# Nanobody substitutions against a Bacillota hydrogenase

The target is a hydrogenase from Bacillota: MRREKVVVLGCGNLLAGDDGVGIEVLRRLEEEGVPPGVALVEAGAPGLGLLDFMVGAERVVIVDAVAGGGPPGEVVRWREEEIPAVRGRALTVHDVGIREALAWGRRAAPGAMPREVVVIGIRVAGTEAWHMGLSPAVAAAVPEAARRVRAEIERRPGAS

The starting nanobody, numbered sequentially like the target, is: QVQLQESGGGLVQAGGSLRLSCAASGTTVSNQNMGWYRQAPGKERELVAGITGSGSTNYADSVKGRFTISRDNAKNTVYLQMNSLKPEDTAVYYCAVDAPRSPRSRIAYVYWGQGTQVTVSS

Modelled complex:
């Protein structure tokens, strides 16, 4: 039996500039409050370990920086099947892509996987420069990203 | 509660070496992102060196090849080895970690130590 209706996973590194944006969105959501049955979770190092945070959830919303593909600060929404695979880093600068991890989990343990995964991505220019805080464009996107995540929290499952 | 305590600063002649330590309590340093920052008088705080939870490192251009960040999980401590020190390295050095605020919160925040002074004389 699943224990949480929605798990929101924030990925990133607060010490590495725009790579911290996923976690900054979680902080905003925590400050505003979330409904019962919703868990806000910082995912540590991404990879196959990401799957451990999904077990028992009905739906998962992943919040992460996305390098390239549009102007910094743009907020994008991808259903699981829409997650890009072309860049090898899918939705993050971390080595194991979210798309690859999800595909493995669906194959290896389908009954343990959430019914739905959605990604809320915040586009960044890059995540290689370590500097304090978010760039202005990415910082300005945090309220919109939080609103998009909250909309996902409140949305009824699409395929069920 | 997360607390960070820096140590190992001091006065050193140019060309010398120092090793800074950052002891953490209220969290474990394993799998956490940590970094060293510095602030010289009249300047903004800047990154010196960072280490991710997975062990990847990043350095400011001004210190590459001279400084090394490392972590000792058994001692819950992060180090900054500083070699070939220059007067321009004179600053207060701060340790930072992104770690959960409490056992009941799984969302990371940035925590700072109080700082340790490094002074490099010519």
């Amino acid at each position: 039996m699943r224990r949480e209706k929605v798990v929101v996973l924030g990925c990133g590194n607060l010490l590495a500039g725009d790579d911290g944006v996923g976690i900054e969105v979680l902080r905003r959501l925590e400050e505003e409050g979330v409904p019962p049955g919703v868990a806000l979770v910082e995912a540590g190092a991404p990879g196959l370990g990401l799957l451990d945070f999904m077990v028992g959830a009905e739906r998962v919303v992943i919040v992460d920086a996305v390098a390239g593909g549009g102007p910094p600060g743009e907020v994008v929404r991808w259903r699981e099947e829409e997650i890009p695979a072309v860049r090898g880093r899918a939705l993050t600068v971390h080595d194991v892509g979210i798309r690859e991890a999800l595909a493995w989990g669906r194959r290896a343990a389908p009954g343990a996987m959430p019914r739905e995964v959605v990604v809320i991505g915040i586009r960044v220019a890059g995540t290689e420069a370590w500097h304090m805080g978010l760039s202005p464009a990415v910082a300005a996107a945090v309220p919109e990203a939080a609103r998009r995540v909250r909309a996902e929290i409140e949305r009824r499952p699409g395929a069920s | 509660q997360v607390q960070l305590q820096e140590s190992g600063g001091g006065l050193v002649q140019a060309g010398g070496s120092l090793r800074l330590s950052c002891a953490a309590s209220g969290t474990t340093v394993s799998n956490q992102n940590m970094g060293w920052y510095r602030q010289a008088p009249g300047k903004e705080r800047e990154l010196v060196a960072g280490i991710t939870g997975s062990g990847s490192t990043n350095y400011a251009d001004s210190v590459k090849g001279r400084f090394t960040i490392s972590r000792d999980n058994a001692k819950n401590t992060v180090y900054l080895q500083m070699n070939s020190l220059k007067p321009e390295d004179t600053a207060v050095y701060y340790c930072a970690v992104d770690a959960p605020r409490s056992p009941r919160s799984r969302i990371a925040y940035v925590y700072w130590g109080q700082g340790t002074q490094v002074t490099v004389s010519s």

All structures and binding effects here are computed estimates that only experiments could confirm.

## G50F and S105T

How do G50F and S105T look for binding? Poor; predicted binding deteriorates. The binder gains an aromatic ring in CDR2 and a branched side chain in CDR3. Neither the starting design nor this variant adopts a reliable position on the target, so contacts cannot explain the decline.

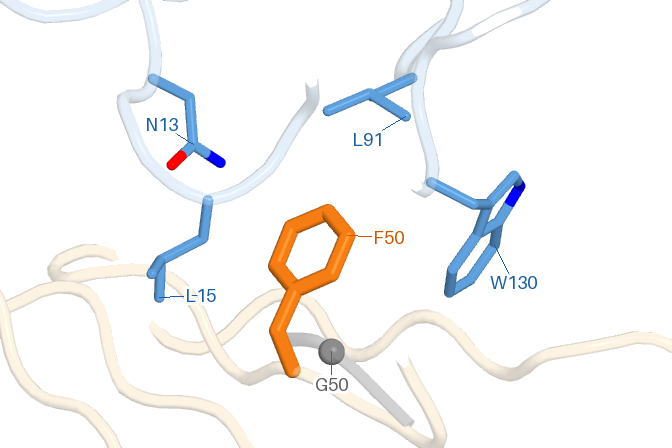
G50F near target N13, L15 and W130, with the old side chain gray, the new one orange and target residues blue. These views use one predicted model apiece and draw its polar contacts as dashes; only those that persist from model to model count as bonds in the text.

## A108G

How does A108G affect the thermodynamic favourability of binding? It is predicted to go up. The previously uncertain complex becomes well defined, with the backbone of G108 in CDR3 hydrogen bonding to target E42. Losing the methyl group may let the loop bend or approach more closely. This variant becomes the parent, the design on which further substitutions are made.

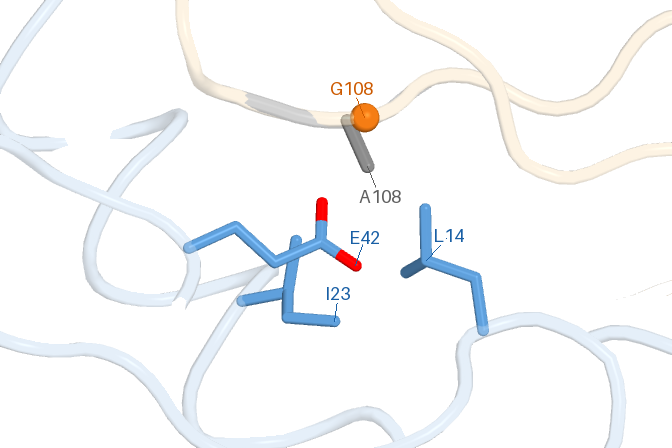
A108G beside target L14, I23 and E42.

## R106N and G108N

Do R106N and G108N sacrifice binding strength? Yes, according to the prediction. In the parent, R106 lies against V41 on a target strand and shares a backbone-to-backbone hydrogen bond with E42, which G108 also engages. With both CDR3 positions changed, the binder can no longer be placed reliably. Either asparagine could be disturbing the fit along this strand.

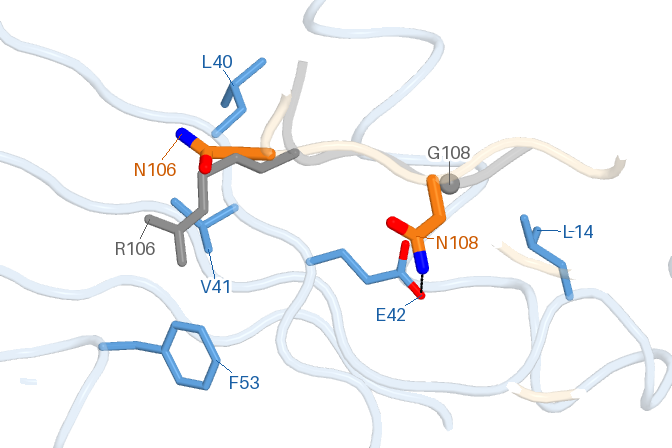
G108N and R106N with target L40, V41 and E42.

## I107V and Y109F

How do I107V and Y109F change affinity for the target? They probably lower it, the modelling says. The parent's I107 nestles among target L26, R27 and E30, on a helix, and L40, on the strand. Its Y109 leans on R27 and hydrogen bonds to E30. The variant has no dependable docking arrangement, perhaps because valine fills less space or because phenylalanine lacks the hydroxyl.

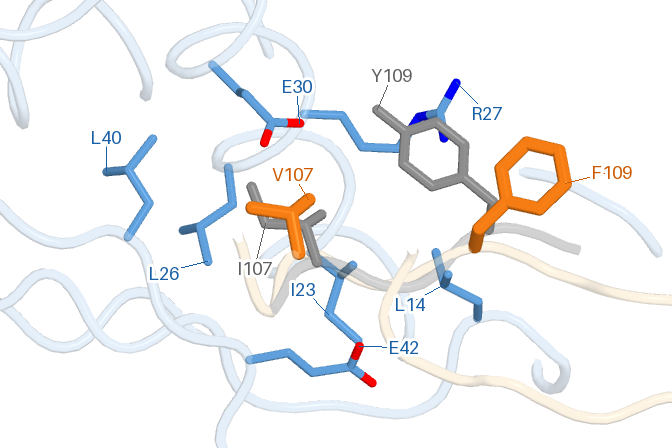
I107V and Y109F with target L26, R27, E30 and L40.

## N33R and R106K

Would you expect N33R and R106K to push affinity up or down? Down, by a large predicted margin. N33 in CDR1 normally rests against target loop residue N13, while R106 follows the strand at V41 and E42. The variant's placement is uncertain. Since lysine keeps the charge at 106, the much longer, charged side chain at 33 is a plausible cause, though it is not tested alone.

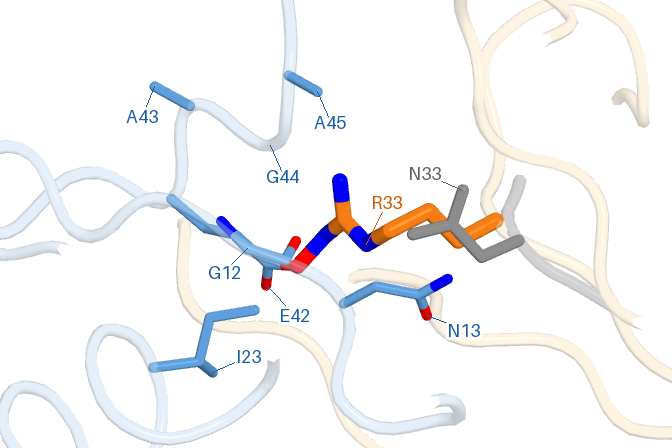
N33R near target G12, N13 and E42.

## D98Q and Y109K

How do D98Q and Y109K look for binding? Very promising: predicted binding improves greatly. D98 in CDR3 contacts target L14 and L15 and hydrogen bonds to the L14 backbone, but its negative charge sits close to that of target E42. Neutral Q98 hydrogen bonds to E42 instead, and to the backbone at both G12 and L14. A likely repulsion thus becomes an attraction.

K109 only grazes target L14, giving up the tyrosine's contacts with R27 and E30. Binder S105 now hydrogen bonds to E30, while R106 loses its hold on V41 and the E42 backbone. Glutamine offers the clearer explanation, but the gain belongs to the pair, and both enter the parent.

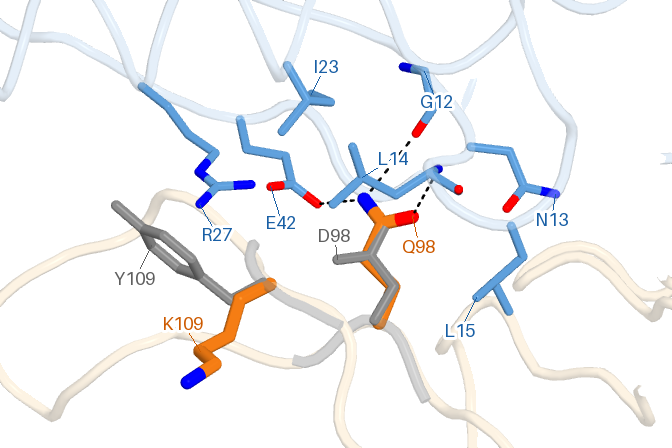
D98Q and Y109K with target G12, L14, R27 and E42.

## Q32K and R106S

What do Q32K and R106S do to the thermodynamic favourability of binding? It rises in the calculation. Position 32 in CDR1 makes no lasting target contact as either residue. At 106, an arginine that now only brushes target E42 gives way to a serine that hydrogen bonds to its backbone. A small polar residue may suit the strand better, although the lysine could contribute indirectly. Both substitutions are carried forward.

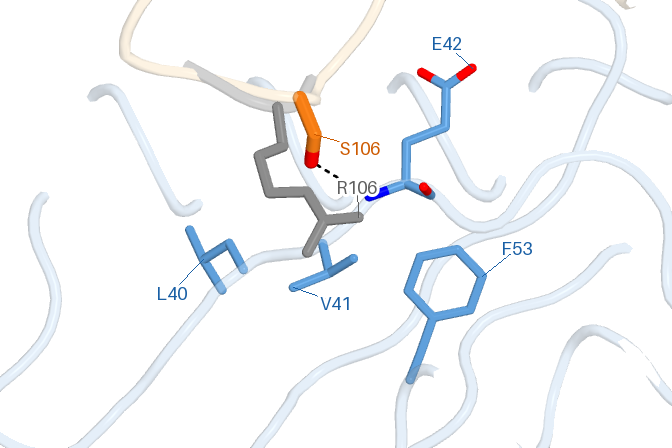
R106S beside target L40, V41 and E42.

## Q98M and V110L

Is binding strength sacrificed with Q98M and V110L? Yes, the predicted loss is large. M98 settles against target N13, L14 and I23 but makes none of glutamine's hydrogen bonds. L110 in CDR3 meets target L14 and L15, just as valine does, and the binder's framework Y37 loses its hydrogen bond to the L15 backbone. Nonpolar contact seems a poor replacement for these polar links, though the larger leucine may share responsibility.

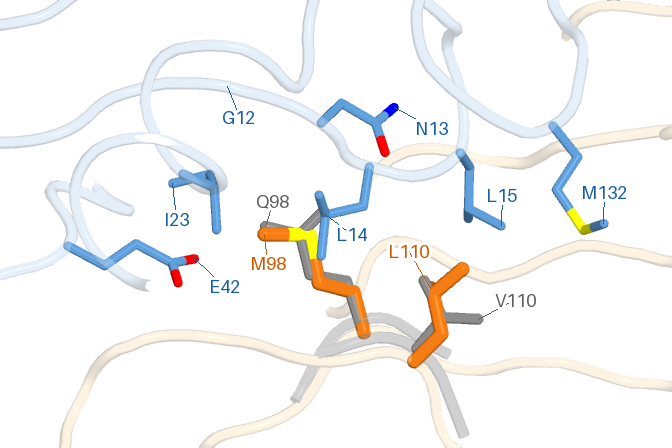
Q98M and V110L with target N13, L14, L15 and I23.

## M34S and S106R

What happens to affinity with M34S and S106R? It is expected to fall. M34 in CDR1 lightly touches target L15 and W130, and serine keeps only the slight contact with L15. Restoring R106 trades the hydrogen bond to the target's E42 backbone for a glancing contact. This supports serine at 106, but methionine 34 typically helps fill a nanobody's core, so shrinking it could also matter.

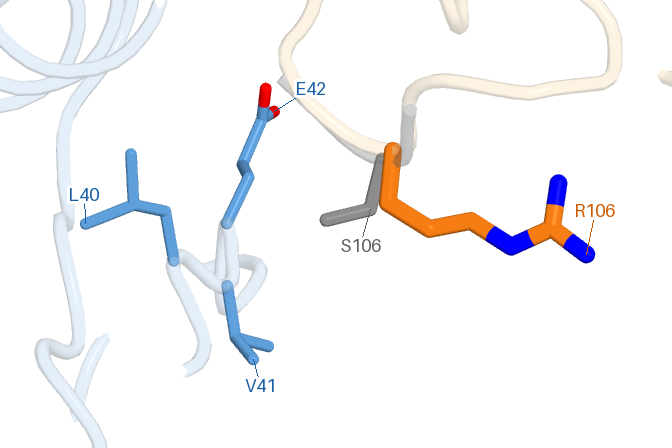
S106R next to target L40, V41 and E42.

## N58R and S105L

Which way do you think N58R and S105L move affinity? Sharply down, in the prediction. In the parent, N58 in CDR2 lies against target loop residue W130, and S105 hydrogen bonds to target E30. The variant cannot be positioned with any certainty. Leucine has no hydroxyl to offer E30, and arginine may fit poorly beside the tryptophan, but the two effects cannot be separated.

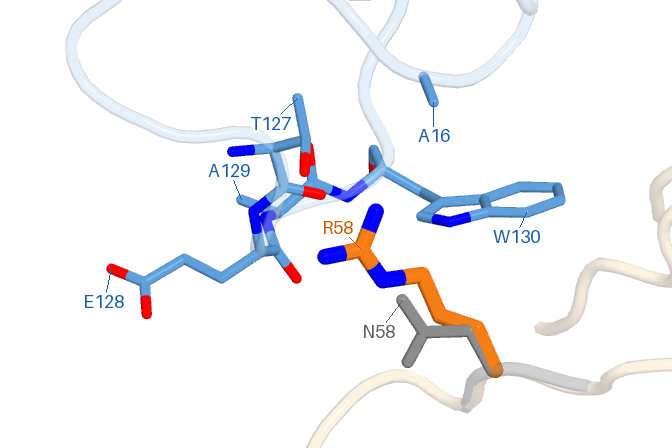
N58R, laid onto the parent's pose, near target E128, A129 and W130.

## Q98E

How does Q98E look for binding? Unfavourable; modelled binding weakens. Glutamate has nearly the shape of glutamine and still lies against target L14, bonding to its backbone. However, it loses the hydrogen bonds to the target's G12 backbone and E42, and brings a negative charge close to E42. This lone substitution suggests that the site needs the neutral amide, which can donate hydrogen bonds as well as accept them.

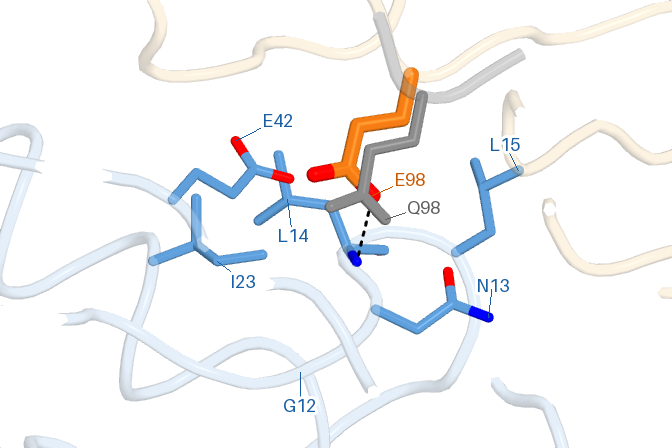
Q98E among target G12, L14 and E42.

## S105F and G108D

How is the thermodynamic favourability of binding affected by S105F and G108D? The computed value drops steeply. F105 gives up the hydrogen bond to target E30 and only skims V41. D108 replaces glycine's backbone hydrogen bond to target E42 with one to R27, and presses its negative charge against E42. Binder R101 also stops lying against R27. Both the lost bond to E30 and the charge repulsion probably hurt.

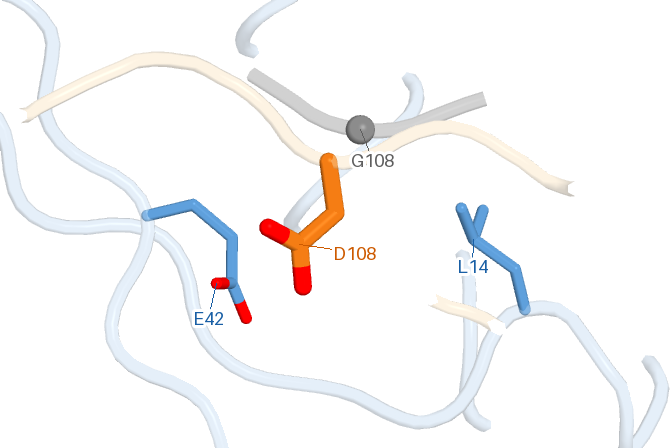
G108D beside target L14 and E42.

## N58S and S105D

Do N58S and S105D cost binding strength? Yes, they are predicted to. S58 still meets target W130, but D105 replaces a hydrogen bond to target E30 with a close approach of like charges. Binder S106 gains a hydrogen bond to the target's L40 backbone, while R101 loses its snug contact with R27. Repulsion from E30 seems the likelier cause, although serine 58 is not tested separately.

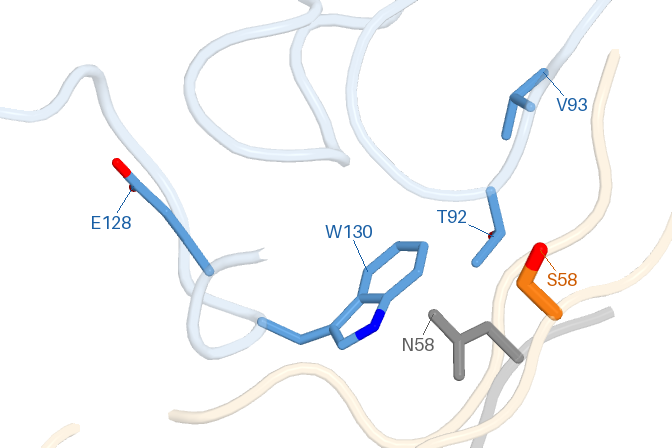
N58S near target E128 and W130.

## I107L and K109Y

How do I107L and K109Y alter affinity for the target? They are predicted to lower it. L107 keeps isoleucine's contacts with target L26, R27 and E30 but misses L40. Y109 swaps lysine's faint contact with target L14 for a place against R27 and a hydrogen bond to E30, while binder R101 no longer rests on R27. Tyrosine may compete with R101 there, or leucine may fit less well. Either way, an added hydrogen bond does not guarantee a gain.

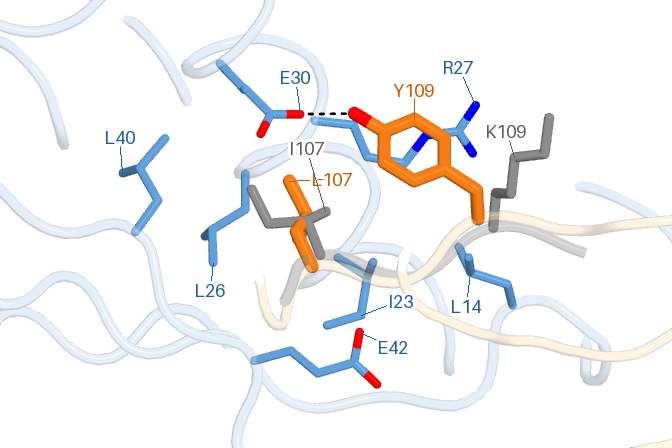
I107L and K109Y with target L26, R27, E30 and L40.

## Q98D and S106R

In your view, do Q98D and S106R push affinity up or down? Far down, by the computed estimate. D98 still touches target L14 but loses all of glutamine's hydrogen bonds and puts negative charge near E42. R106 regains its contact with target V41 and its backbone-to-backbone bond with E42, while binder R101 loses its close fit to R27. The recovered strand contacts apparently cannot make up for these losses.

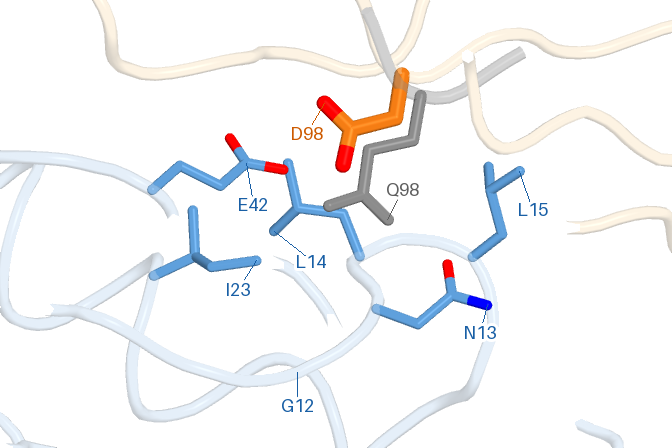
Q98D among target G12, L14 and E42.

## Q98E and G108A

How do Q98E and G108A look together? Very poor; predicted binding deteriorates greatly. E98 contacts target N13 and L14 and bonds to the L14 backbone, but again confronts E42 with a like charge. A108 keeps the backbone hydrogen bond to E42, while binder R101 stops resting against target R27. The loss exceeds that from Q98E alone, suggesting that glycine supplies room or flexibility beyond the bond itself.

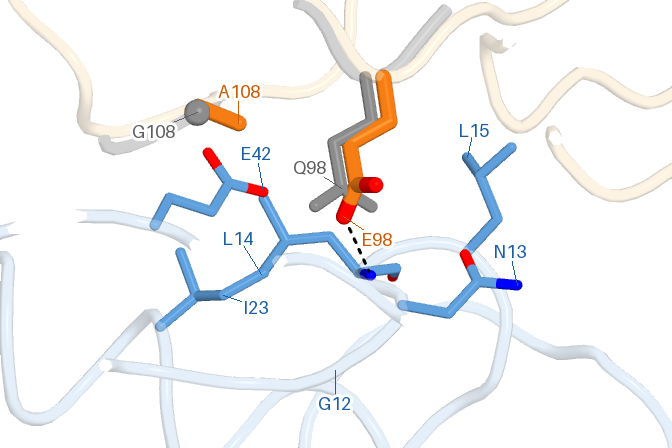
Q98E and G108A with target G12, N13, L14 and E42.

## Q98F and R101Y

How does the thermodynamic favourability of binding respond to Q98F and R101Y? It falls greatly in the prediction. The parent's R101 in CDR3 forms a salt bridge with target E30 and lies along R27, despite their shared positive charge. Tyrosine cannot form that bridge, and phenylalanine cannot supply Q98's side-chain hydrogen bonds. No trustworthy docking arrangement emerges, and either substitution could be responsible.

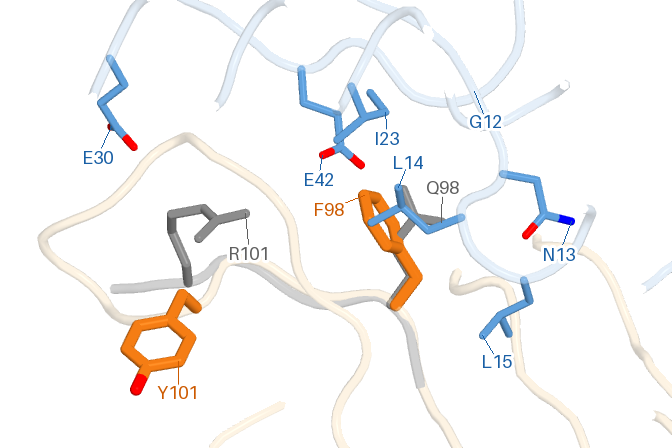
Q98F and R101Y, laid onto the parent's pose, with target G12, L14, E30 and E42.

## What the target wants

The best design carries Q32K, D98Q, R106S, A108G and Y109K. It is predicted to bind far better than the starting nanobody, with a confidently modelled interface.

Its sequence is: QVQLQESGGGLVQAGGSLRLSCAASGTTVSNKNMGWYRQAPGKERELVAGITGSGSTNYADSVKGRFTISRDNAKNTVYLQMNSLKPEDTAVYYCAVQAPRSPRSSIGKVYWGQGTQVTVSS

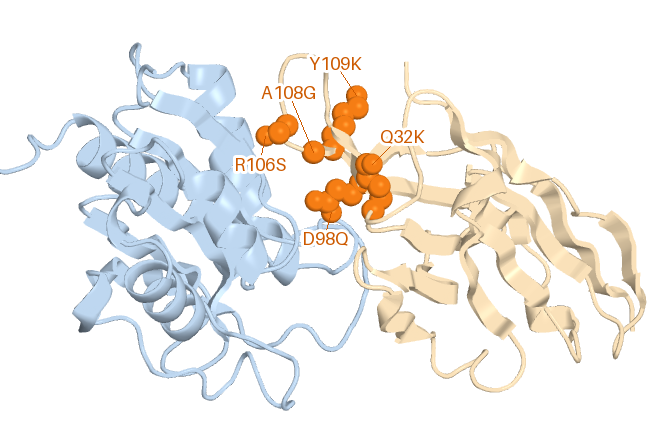
The final complex, with the target pale blue, the binder pale orange and side chains that differ from the start as orange spheres.

The predictions favour a CDR3 that offers hydrogen bonds to the target's acidic residues and exposed backbone. The best-supported choices are glutamine at binder position 98, linking target G12, L14 and E42, and glycine at 108, beside E42. Paired substitutions also point to serine at 105 for target E30, serine at 106 for the E42 backbone, arginine at 101 for the salt bridge to E30, and isoleucine at 107 to span the helix and L40. K32 and K109 are retained, but contacts reveal little about their value.

Around this centre, binder N33 hydrogen bonds to target N13, V110 meets L14 and L15, and Y37 bonds to the L15 backbone. Binder L47, T52 and N58 lie against target W130, while Y37 and W112 meet M132. Most of these supporting positions are never varied, so their best side chains remain open.

The predictions argue against acidic residues at binder positions 98, 105 and 108, which lie close to target E42 or E30. They also disfavour nonpolar replacements for the hydrogen-bonding side chains at 98 and 105, and anything larger than glycine at 108.